Substitutions in a minibinder against FliW

The target is the flagellar assembly factor FliW from Bacilli.

Target sequence: MLVKTKYFDEMEIDERKIITFGSGLPGFLEERQFIVLDIPGNNLLQILQSIHTPSLAFFVTNPHYFYDDYEFSLDEHIVESLEIIDEKDVVILSIMTMKEPFHLSTINLQAPLIINSNKKYGKQFILNDEKYSMKATISFPTTEKRGE

Starting minibinder: MEFDFAALFEAFLGRRELSPDQFRLLGFYIVLAIQLIARKRGRRLSDRAWDFIDRLAERGEAYYEDRDGRPVYVNLRDMIDNVDEFAEIILELL

This is the structural model for those sequences.
């Protein structure tokens, strides 16, 4: 199918790659169908593109690129909600907020997107661990910590 | 992690002007890539390094002073073609 995108003009999309966010996303509860678009080169930065709204796209990344000790347990309600059978099907992405200057941009570690890559279900879950910031920096120093 | 800025360049900069959104995407990607290269090398970017990278990303060009105090002008093409070399310059000179 052809999809109008924010950053890559019109693209031909494999409908089987469409991810359903049954509860939508925060601030966009009526937007339920998205696709993860790759940027040529690598997957450091990806785009979560709305299928229906060309101007609605989120920057997403694997949080481990920036916070390699990032981990959390998948609660039973997460596993049941997304119909996760095999741990290998779990994809975790963090939404980024681009700022100016760009190095002040942030990663939402508190509310990851959890995706069942087999069933193509996704949901944003809020973690209850105090150490994970909703506005984590991309320039986080190993010896210095910023107040949250 | 491998960065292939040549593929990004061919998609956005090759034969047409970038839209404002595409330009910002390219700039943001470069900032993220440089930060991750620095972290992989166990290094932290200085304030001068960040200022240079942010200018390059936001304006498409910037300069730094070499060891002799001479200005060296860099544009996005230079960075894309030579990312590992510029990462070393940024970490050692800035």
């Amino acid at each position: 199918m052809l999809v109008k995108t924010k950053y890559f003009d019109e693209m031909e999309i494999d409908e089987r790659k469409i991810i359903t966010f049954g509860s939508g996303l925060p601030g966009f509860l009526e937007e339920r169908q998205f696709i993860v678009l790759d940027i040529p080169g690598n997957n450091l930065l990806q785009i979560l593109q709305s299928i229906h709204t060309p101007s609605l796209a989120f920057f997403v990344t694997n949080p481990h690129y920036f916070y390699d000790d990032y981990e959390f347990s998948l609660d039973e309600h997460i596993v049941e909600s997304l119909e996760i059978i095999d741990e290998k099907d779990v994809v975790i992405l963090s939404i980024m907020t681009m700022k100016e200057p760009f190095h002040l941009s942030t990663i939402n570690l508190q509310a990851p997107l959890i995706i069942n890559s087999n069933k193509k279900y996704g949901k944003q879950f809020i973690l209850n661990d105090e150490k994970y910031s909703m506005k984590a920096t991309i320039s986080f120093p190993t010896t210095e910590k910023r107040g949250e | 992690m491998e960065f292939d800025f040549a593929a990004l360049f061919e998609a956005f900069l090759g034969r047409r002007e970038l839209s404002p959104d595409q330009f910002r995407l390219l700039g943001f990607y470069i900032v993220l890539a440089i930060q991750l290269i620095a972290r992989k090398r166990g290094r932290r970017l200085s304030d001068r390094a960040w200022d240079f990278i942010d200018r390059l990303a936001e304006r498409g060009e910037a300069y730094y002073e070499d060891r002799d105090g001479r200005p060296v002008y860099v544009n996005l093409r230079d960075m894309i073609d030579n990312v590992d070399e510029f990462a070393e310059i940024i970490l050692e000179l800035l």

All structures and changes in binding described here are computed predictions, and none has been confirmed by measurement.

1. We begin with Leu32Phe/Ala33Gln, in the binder's second helix. Leu32 sits among the target's Leu44, Leu45, Phe66, Met96 and Ile138, while Ala33 only grazes FliW's Leu44. The pair is predicted to be neutral, so the starting design remains the running best. Phe32 trades Ile138 for Thr61, and Gln33 hydrogen-bonds to the target's Asn42, but the binder's first residues lose their hold on Asn42, Leu44 and Tyr65. Gains and losses may simply cancel.

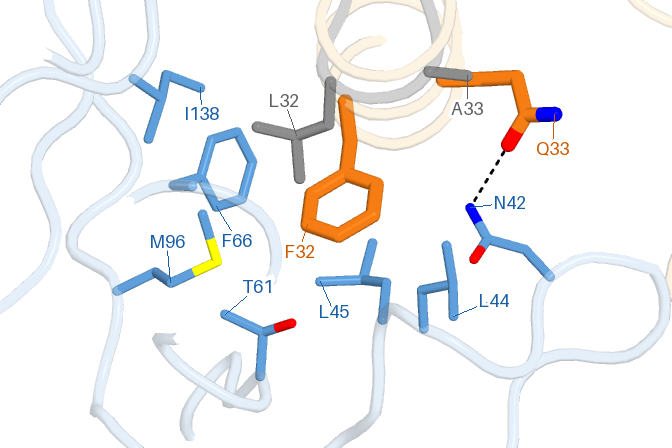
Leu32Phe/Ala33Gln near FliW's Asn42, Leu44, Leu45 and Phe66, with old side chains gray, new ones orange and target residues blue. In every panel, a dashed line is a polar contact in that particular model; the discussion ignores those that don't recur across predictions.

2. Next comes Ala33Gln/Arg39Leu, in the same helix. Ala33 has its slight contact with FliW's Leu44, and Arg39 hydrogen-bonds to the backbone of the target's Phe66. This variant is predicted to bind more tightly and becomes the running best. Gln33 hydrogen-bonds to Asn42 and rests on Leu44, while Leu39 lies against Phe66. The pose shifts, bringing the binder's Phe5 and Leu8 onto FliW's Phe8. Added nonpolar contact may help, but we cannot credit either substitution alone.

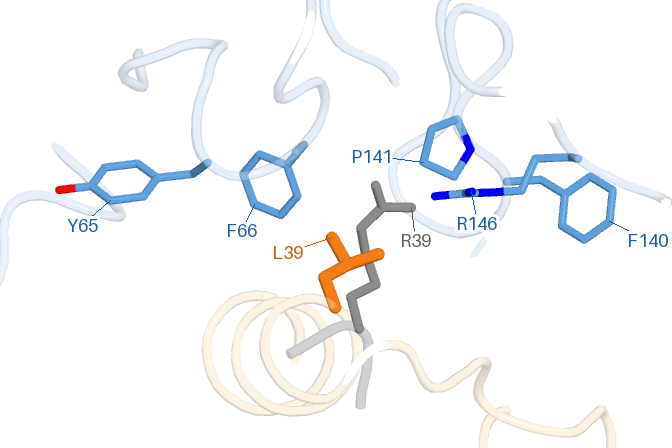
Arg39Leu beside the target's Tyr65, Phe66, Phe140 and Pro141.

3. Arg24Phe changes a second-helix residue that lies against FliW's Met98 and, in the starting design, also forms a salt bridge with Glu100. The substitution is predicted to be deleterious, and we leave it behind. Phe24 keeps Met98 and adds the target's Phe102, so local packing does not explain the result. Perhaps a positive charge suits the neighborhood of acidic Glu100 better than a ring does.

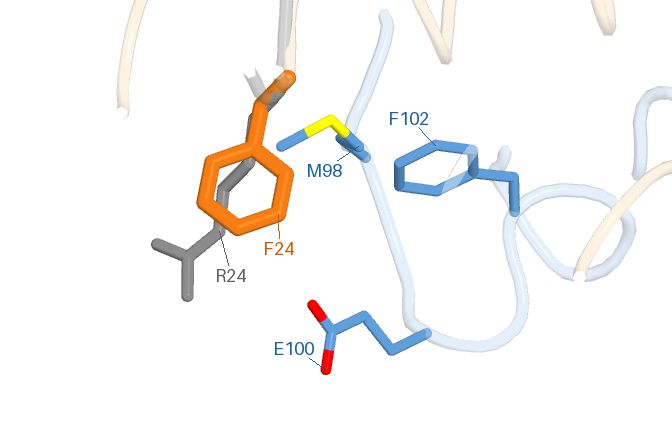
Arg24Phe with the target's Met98, Glu100 and Phe102.

4. Now Leu32Phe is applied by itself to the running best, where Leu32 still touches FliW's Leu44, Leu45, Phe66, Met96 and Ile138. Predicted binding is essentially unchanged, and leucine stays. The ring again reaches Thr61 in place of Ile138. This greasy patch appears to accept either side chain, with no reward for extra bulk.

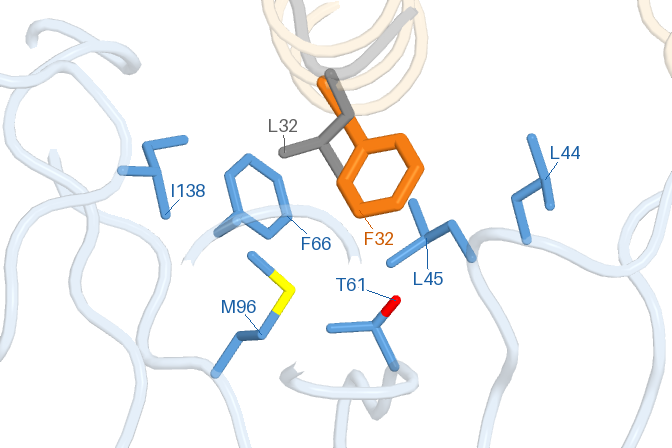
Leu32Phe among the target's Leu44, Leu45, Thr61, Phe66, Met96 and Ile138.

5. In the first helix, Phe12Lys replaces a ring that leans on the target's Phe8. The change is predicted to be neutral and is not kept. Lys12 finds no lasting partner, and the binder's Phe5 and Leu8 also leave Phe8, while its Leu39 picks up FliW's Pro141. The first-helix contacts seem dispensable in this version of the design.

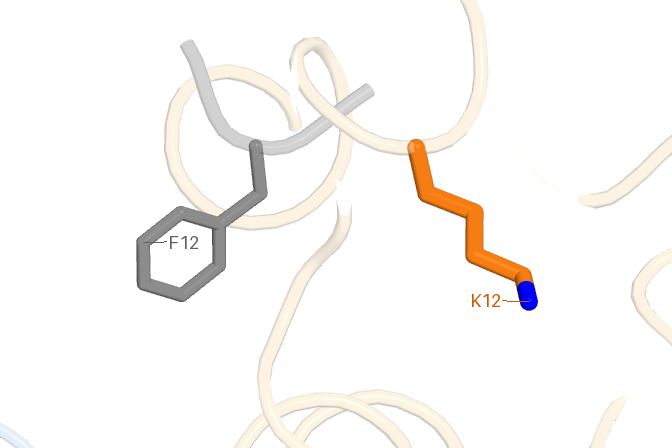
Phe12Lys, with the old binder overlaid on the new pose and no target residue near enough to draw.

6. Phe28His takes us to the middle of the second helix, where Phe28 nestles among FliW's Phe59, Met96, Met98, Phe102 and Ser105. The variant is predicted to bind much more weakly, so we discard it. His28 retains only Met98 and Phe102. A polar imidazole is probably a poor fit here, since burying it costs hydrogen bonds to water that this largely nonpolar pocket cannot replace.

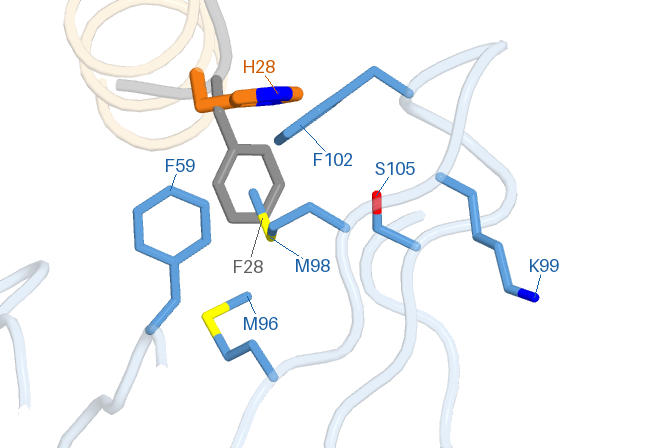
Phe28His amid the target's Phe59, Met96, Met98, Phe102 and Ser105.

7. Further along that helix is Gln35Glu. Gln35 touches the target's Phe66 and Ile138 and hydrogen-bonds to the Ile138 backbone. Weaker binding is predicted, and glutamine stays. Glu35 touches Ile138 and Ser139, but the hydrogen bond is gone. The likely reason is that an amide can donate a hydrogen to a backbone carbonyl, whereas a similarly shaped carboxylate cannot.

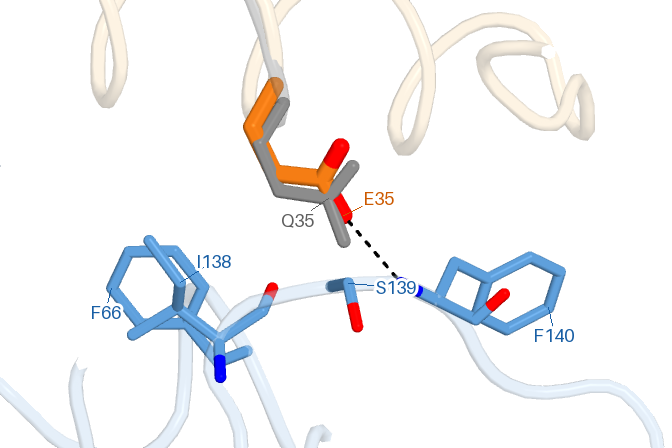
Gln35Glu next to the target's Phe66, Ile138, Ser139 and Phe140.

8. Asp4Met/Asp54Trp alters two distant sites. Asp4, in the binder's opening loop, has no consistent contact. Asp54, in the third helix, touches FliW's Pro101 and hydrogen-bonds to His103 and the backbone of Phe102. Together the substitutions are predicted to be deleterious, and neither is kept. Met4 reaches the target's Pro40, Gly41 and Asn42, and Trp54 rests on Glu100 and Phe102 without the aspartate's hydrogen bonds. Losing those may outweigh the new packing, though the two effects cannot be separated.

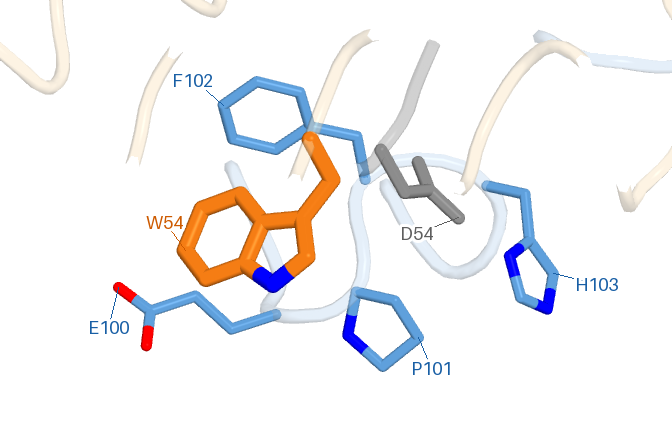
Asp54Trp beside the target's Glu100, Pro101, Phe102 and His103.

9. With Phe28Ile we return to the ring surrounded by FliW's Phe59, Met96, Met98, Phe102 and Ser105. This substitution is predicted to be beneficial and joins Ala33Gln/Arg39Leu in the running best. Ile28 keeps Phe59, Met98 and Phe102, gives up Met96 and Ser105, and gains Leu45. Elsewhere, the binder's Phe9 meets the target's Phe8, Arg15 forms a salt bridge with Asp9, and Arg24 hydrogen-bonds to the Met98 backbone. Taken with the histidine result, this suggests that the pocket needs nonpolar character rather than a ring, and that a compact side chain lets the binder settle better.

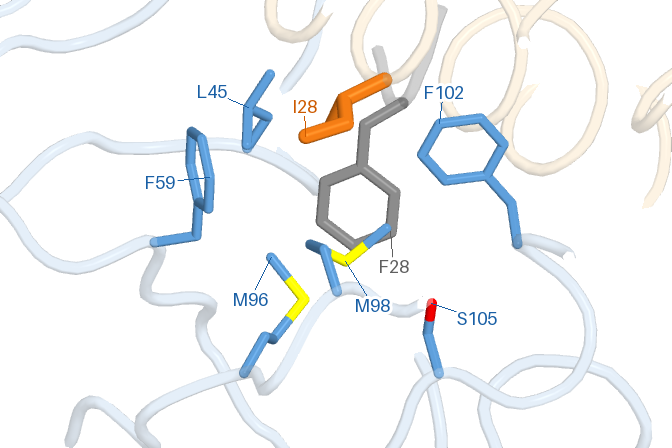
Phe28Ile with the target's Leu45, Phe59, Met96, Met98, Phe102 and Ser105.

10. Asp4Thr revisits the opening loop, where Asp4 still has no regular partner on FliW. The predicted effect is strongly deleterious, so aspartate stays. Thr4 makes no lasting contact either, but its neighbors Phe3 and Phe5 lose the target's Glu12 and Pro40, respectively. Aspartate often caps the start of a helix and might position these rings, but threonine can cap too, so the size of the effect is unexplained.

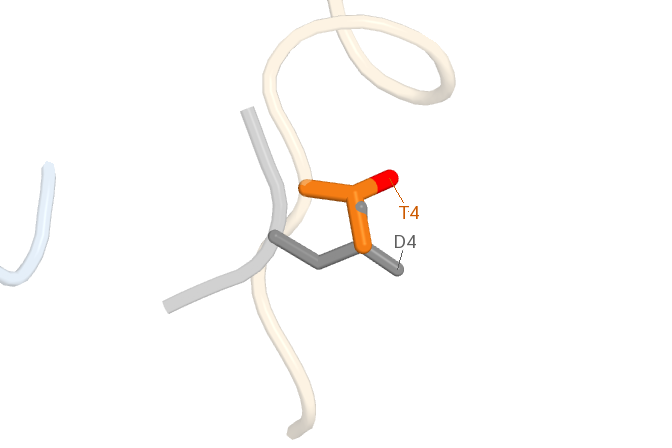
Asp4Thr, with no target residue close enough to appear.

11. Asp47Glu lengthens a third-helix side chain that makes no sustained contact with the target. The variant is predicted to bind far more weakly and is set aside. Glu47 also stays clear of FliW, yet the pose shifts, and the binder's Phe5 leaves the target's Phe8 and Met11. Nothing at the substituted site accounts for this.

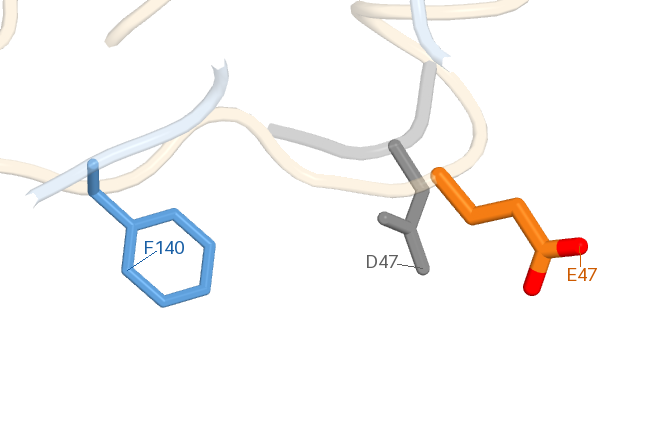
Asp47Glu with the target's Phe140.

12. Early in the second helix we have Gln22Phe. Gln22 lies against FliW's Tyr7 and hydrogen-bonds to its backbone. A large loss of binding is predicted, and the running best stands. Phe22 touches the target's Phe8 instead, while the binder's Phe5 loses Met11 and Leu37. A ring cannot replace the amide's hydrogen bond, and it may also disturb the first helix's packing around Phe8.

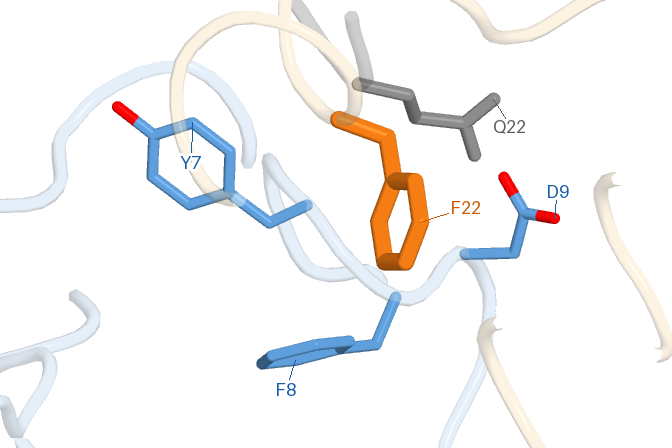
Gln22Phe alongside the target's Tyr7, Phe8 and Asp9.

13. Tyr29Ile/Leu45Ile changes the binder's Tyr29, which rests on FliW's Ile39 from the second helix, and the binder's own Leu45, a loop residue with no stable target contact. The combination is predicted to be strongly deleterious and is dropped. Ile29 still touches Ile39, and Ile45 gains no partner, but the pose moves and the binder's Phe3 and Phe5 lose contacts. Beta-branched side chains might alter the binder's internal packing, though neither substitution can be singled out.

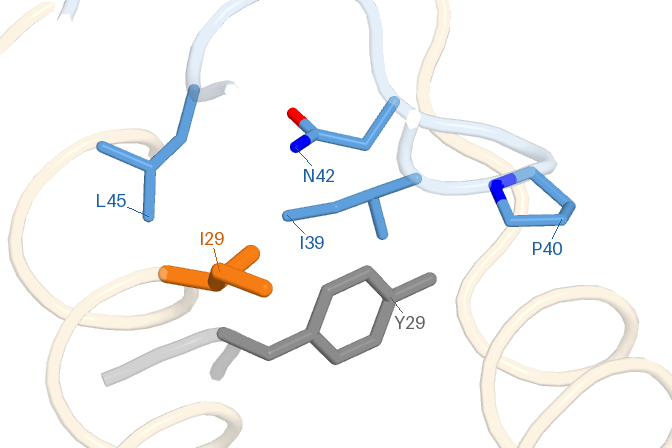
Tyr29Ile near the target's Ile39, Pro40, Asn42 and Leu45.

14. In Leu25Phe/Phe86Val, the second helix's Leu25 fits among FliW's Tyr7, Phe8, Ile47 and Phe59, while Phe86, in the fourth helix, does not engage the target. This variant is predicted to bind much more weakly, and we keep neither change. Phe25 holds the old partners and adds Ile39 and Leu45, Val86 remains off the interface, and the binder's Arg24 loses its salt bridge to Glu100. The ring may overfill its pocket, or valine may leave a gap inside the binder. Touching more residues evidently does not guarantee a better prediction.

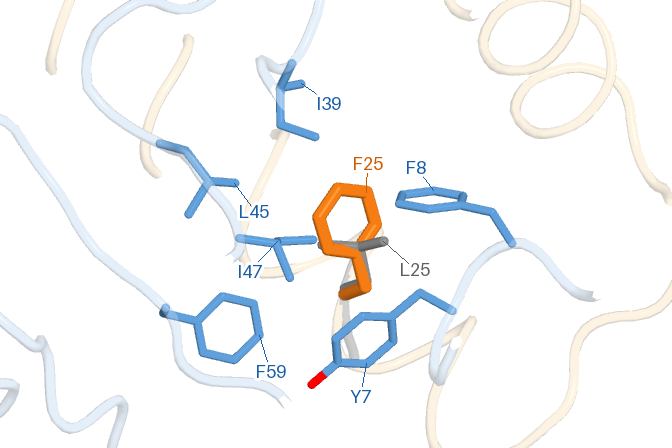
Leu25Phe among the target's Tyr7, Phe8, Ile39, Leu45, Ile47 and Phe59.

15. Leu39Gln replaces a second-helix leucine that now lies against FliW's Leu44, Phe66 and Pro141. It is predicted to be strongly deleterious and is not adopted. Gln39 touches only Phe140, the pose shifts, and the binder's Phe5 comes away from the target's Phe8 and Met11. This patch seems to prefer a nonpolar partner, which also fits the earlier gain when arginine gave way to leucine alongside Ala33Gln.

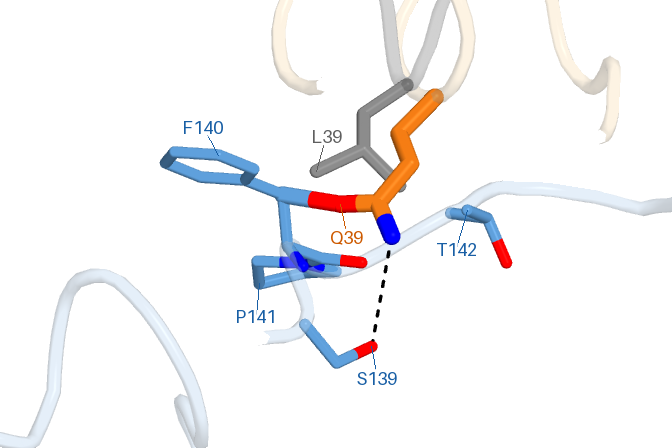
Leu39Gln near the target's Ser139, Phe140, Pro141 and Thr142, with the old binder overlaid on the new pose.

The best design overall is variant 9, carrying Phe28Ile/Ala33Gln/Arg39Leu. It is predicted to bind far more tightly than the starting design, and its interface is modelled with confidence.

Final sequence: MEFDFAALFEAFLGRRELSPDQFRLLGIYIVLQIQLIALKRGRRLSDRAWDFIDRLAERGEAYYEDRDGRPVYVNLRDMIDNVDEFAEIILELL

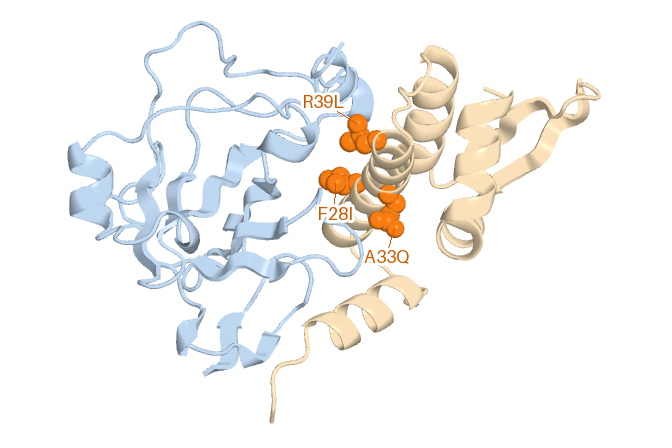
The final complex, with FliW in pale blue, the binder in pale orange and side chains that differ from the start as orange spheres.

So what does FliW want from a binder? The predictions favor a helix with a nonpolar face built from moderately sized side chains. That means Leu25 against the target's Tyr7, Phe8 and Phe59, Ile28 against Leu45, Phe59, Met98 and Phe102, and Leu39 against Leu44, Phe66 and Pro141. Binder position 32 accepts leucine or phenylalanine. In the final model, the binder's Phe5 and Phe9 extend this packing around the target's Phe8 and Pro40.

Around that face, the predictions favor well-placed polar groups: Gln22 and Gln35 for the backbones of FliW's Tyr7 and Ile138, and Arg24 beside Met98 and Glu100. Gln33 at the target's Asn42 and Asp54 at His103 fit the same pattern, although neither is varied alone.

The predictions argue against polar side chains at binder positions 28 and 39, a carboxylate at 35, and aromatic rings at 22 and 24. They also favor leaving Asp4 and Asp47 alone, since even modest changes away from the contact surface can carry a large predicted cost.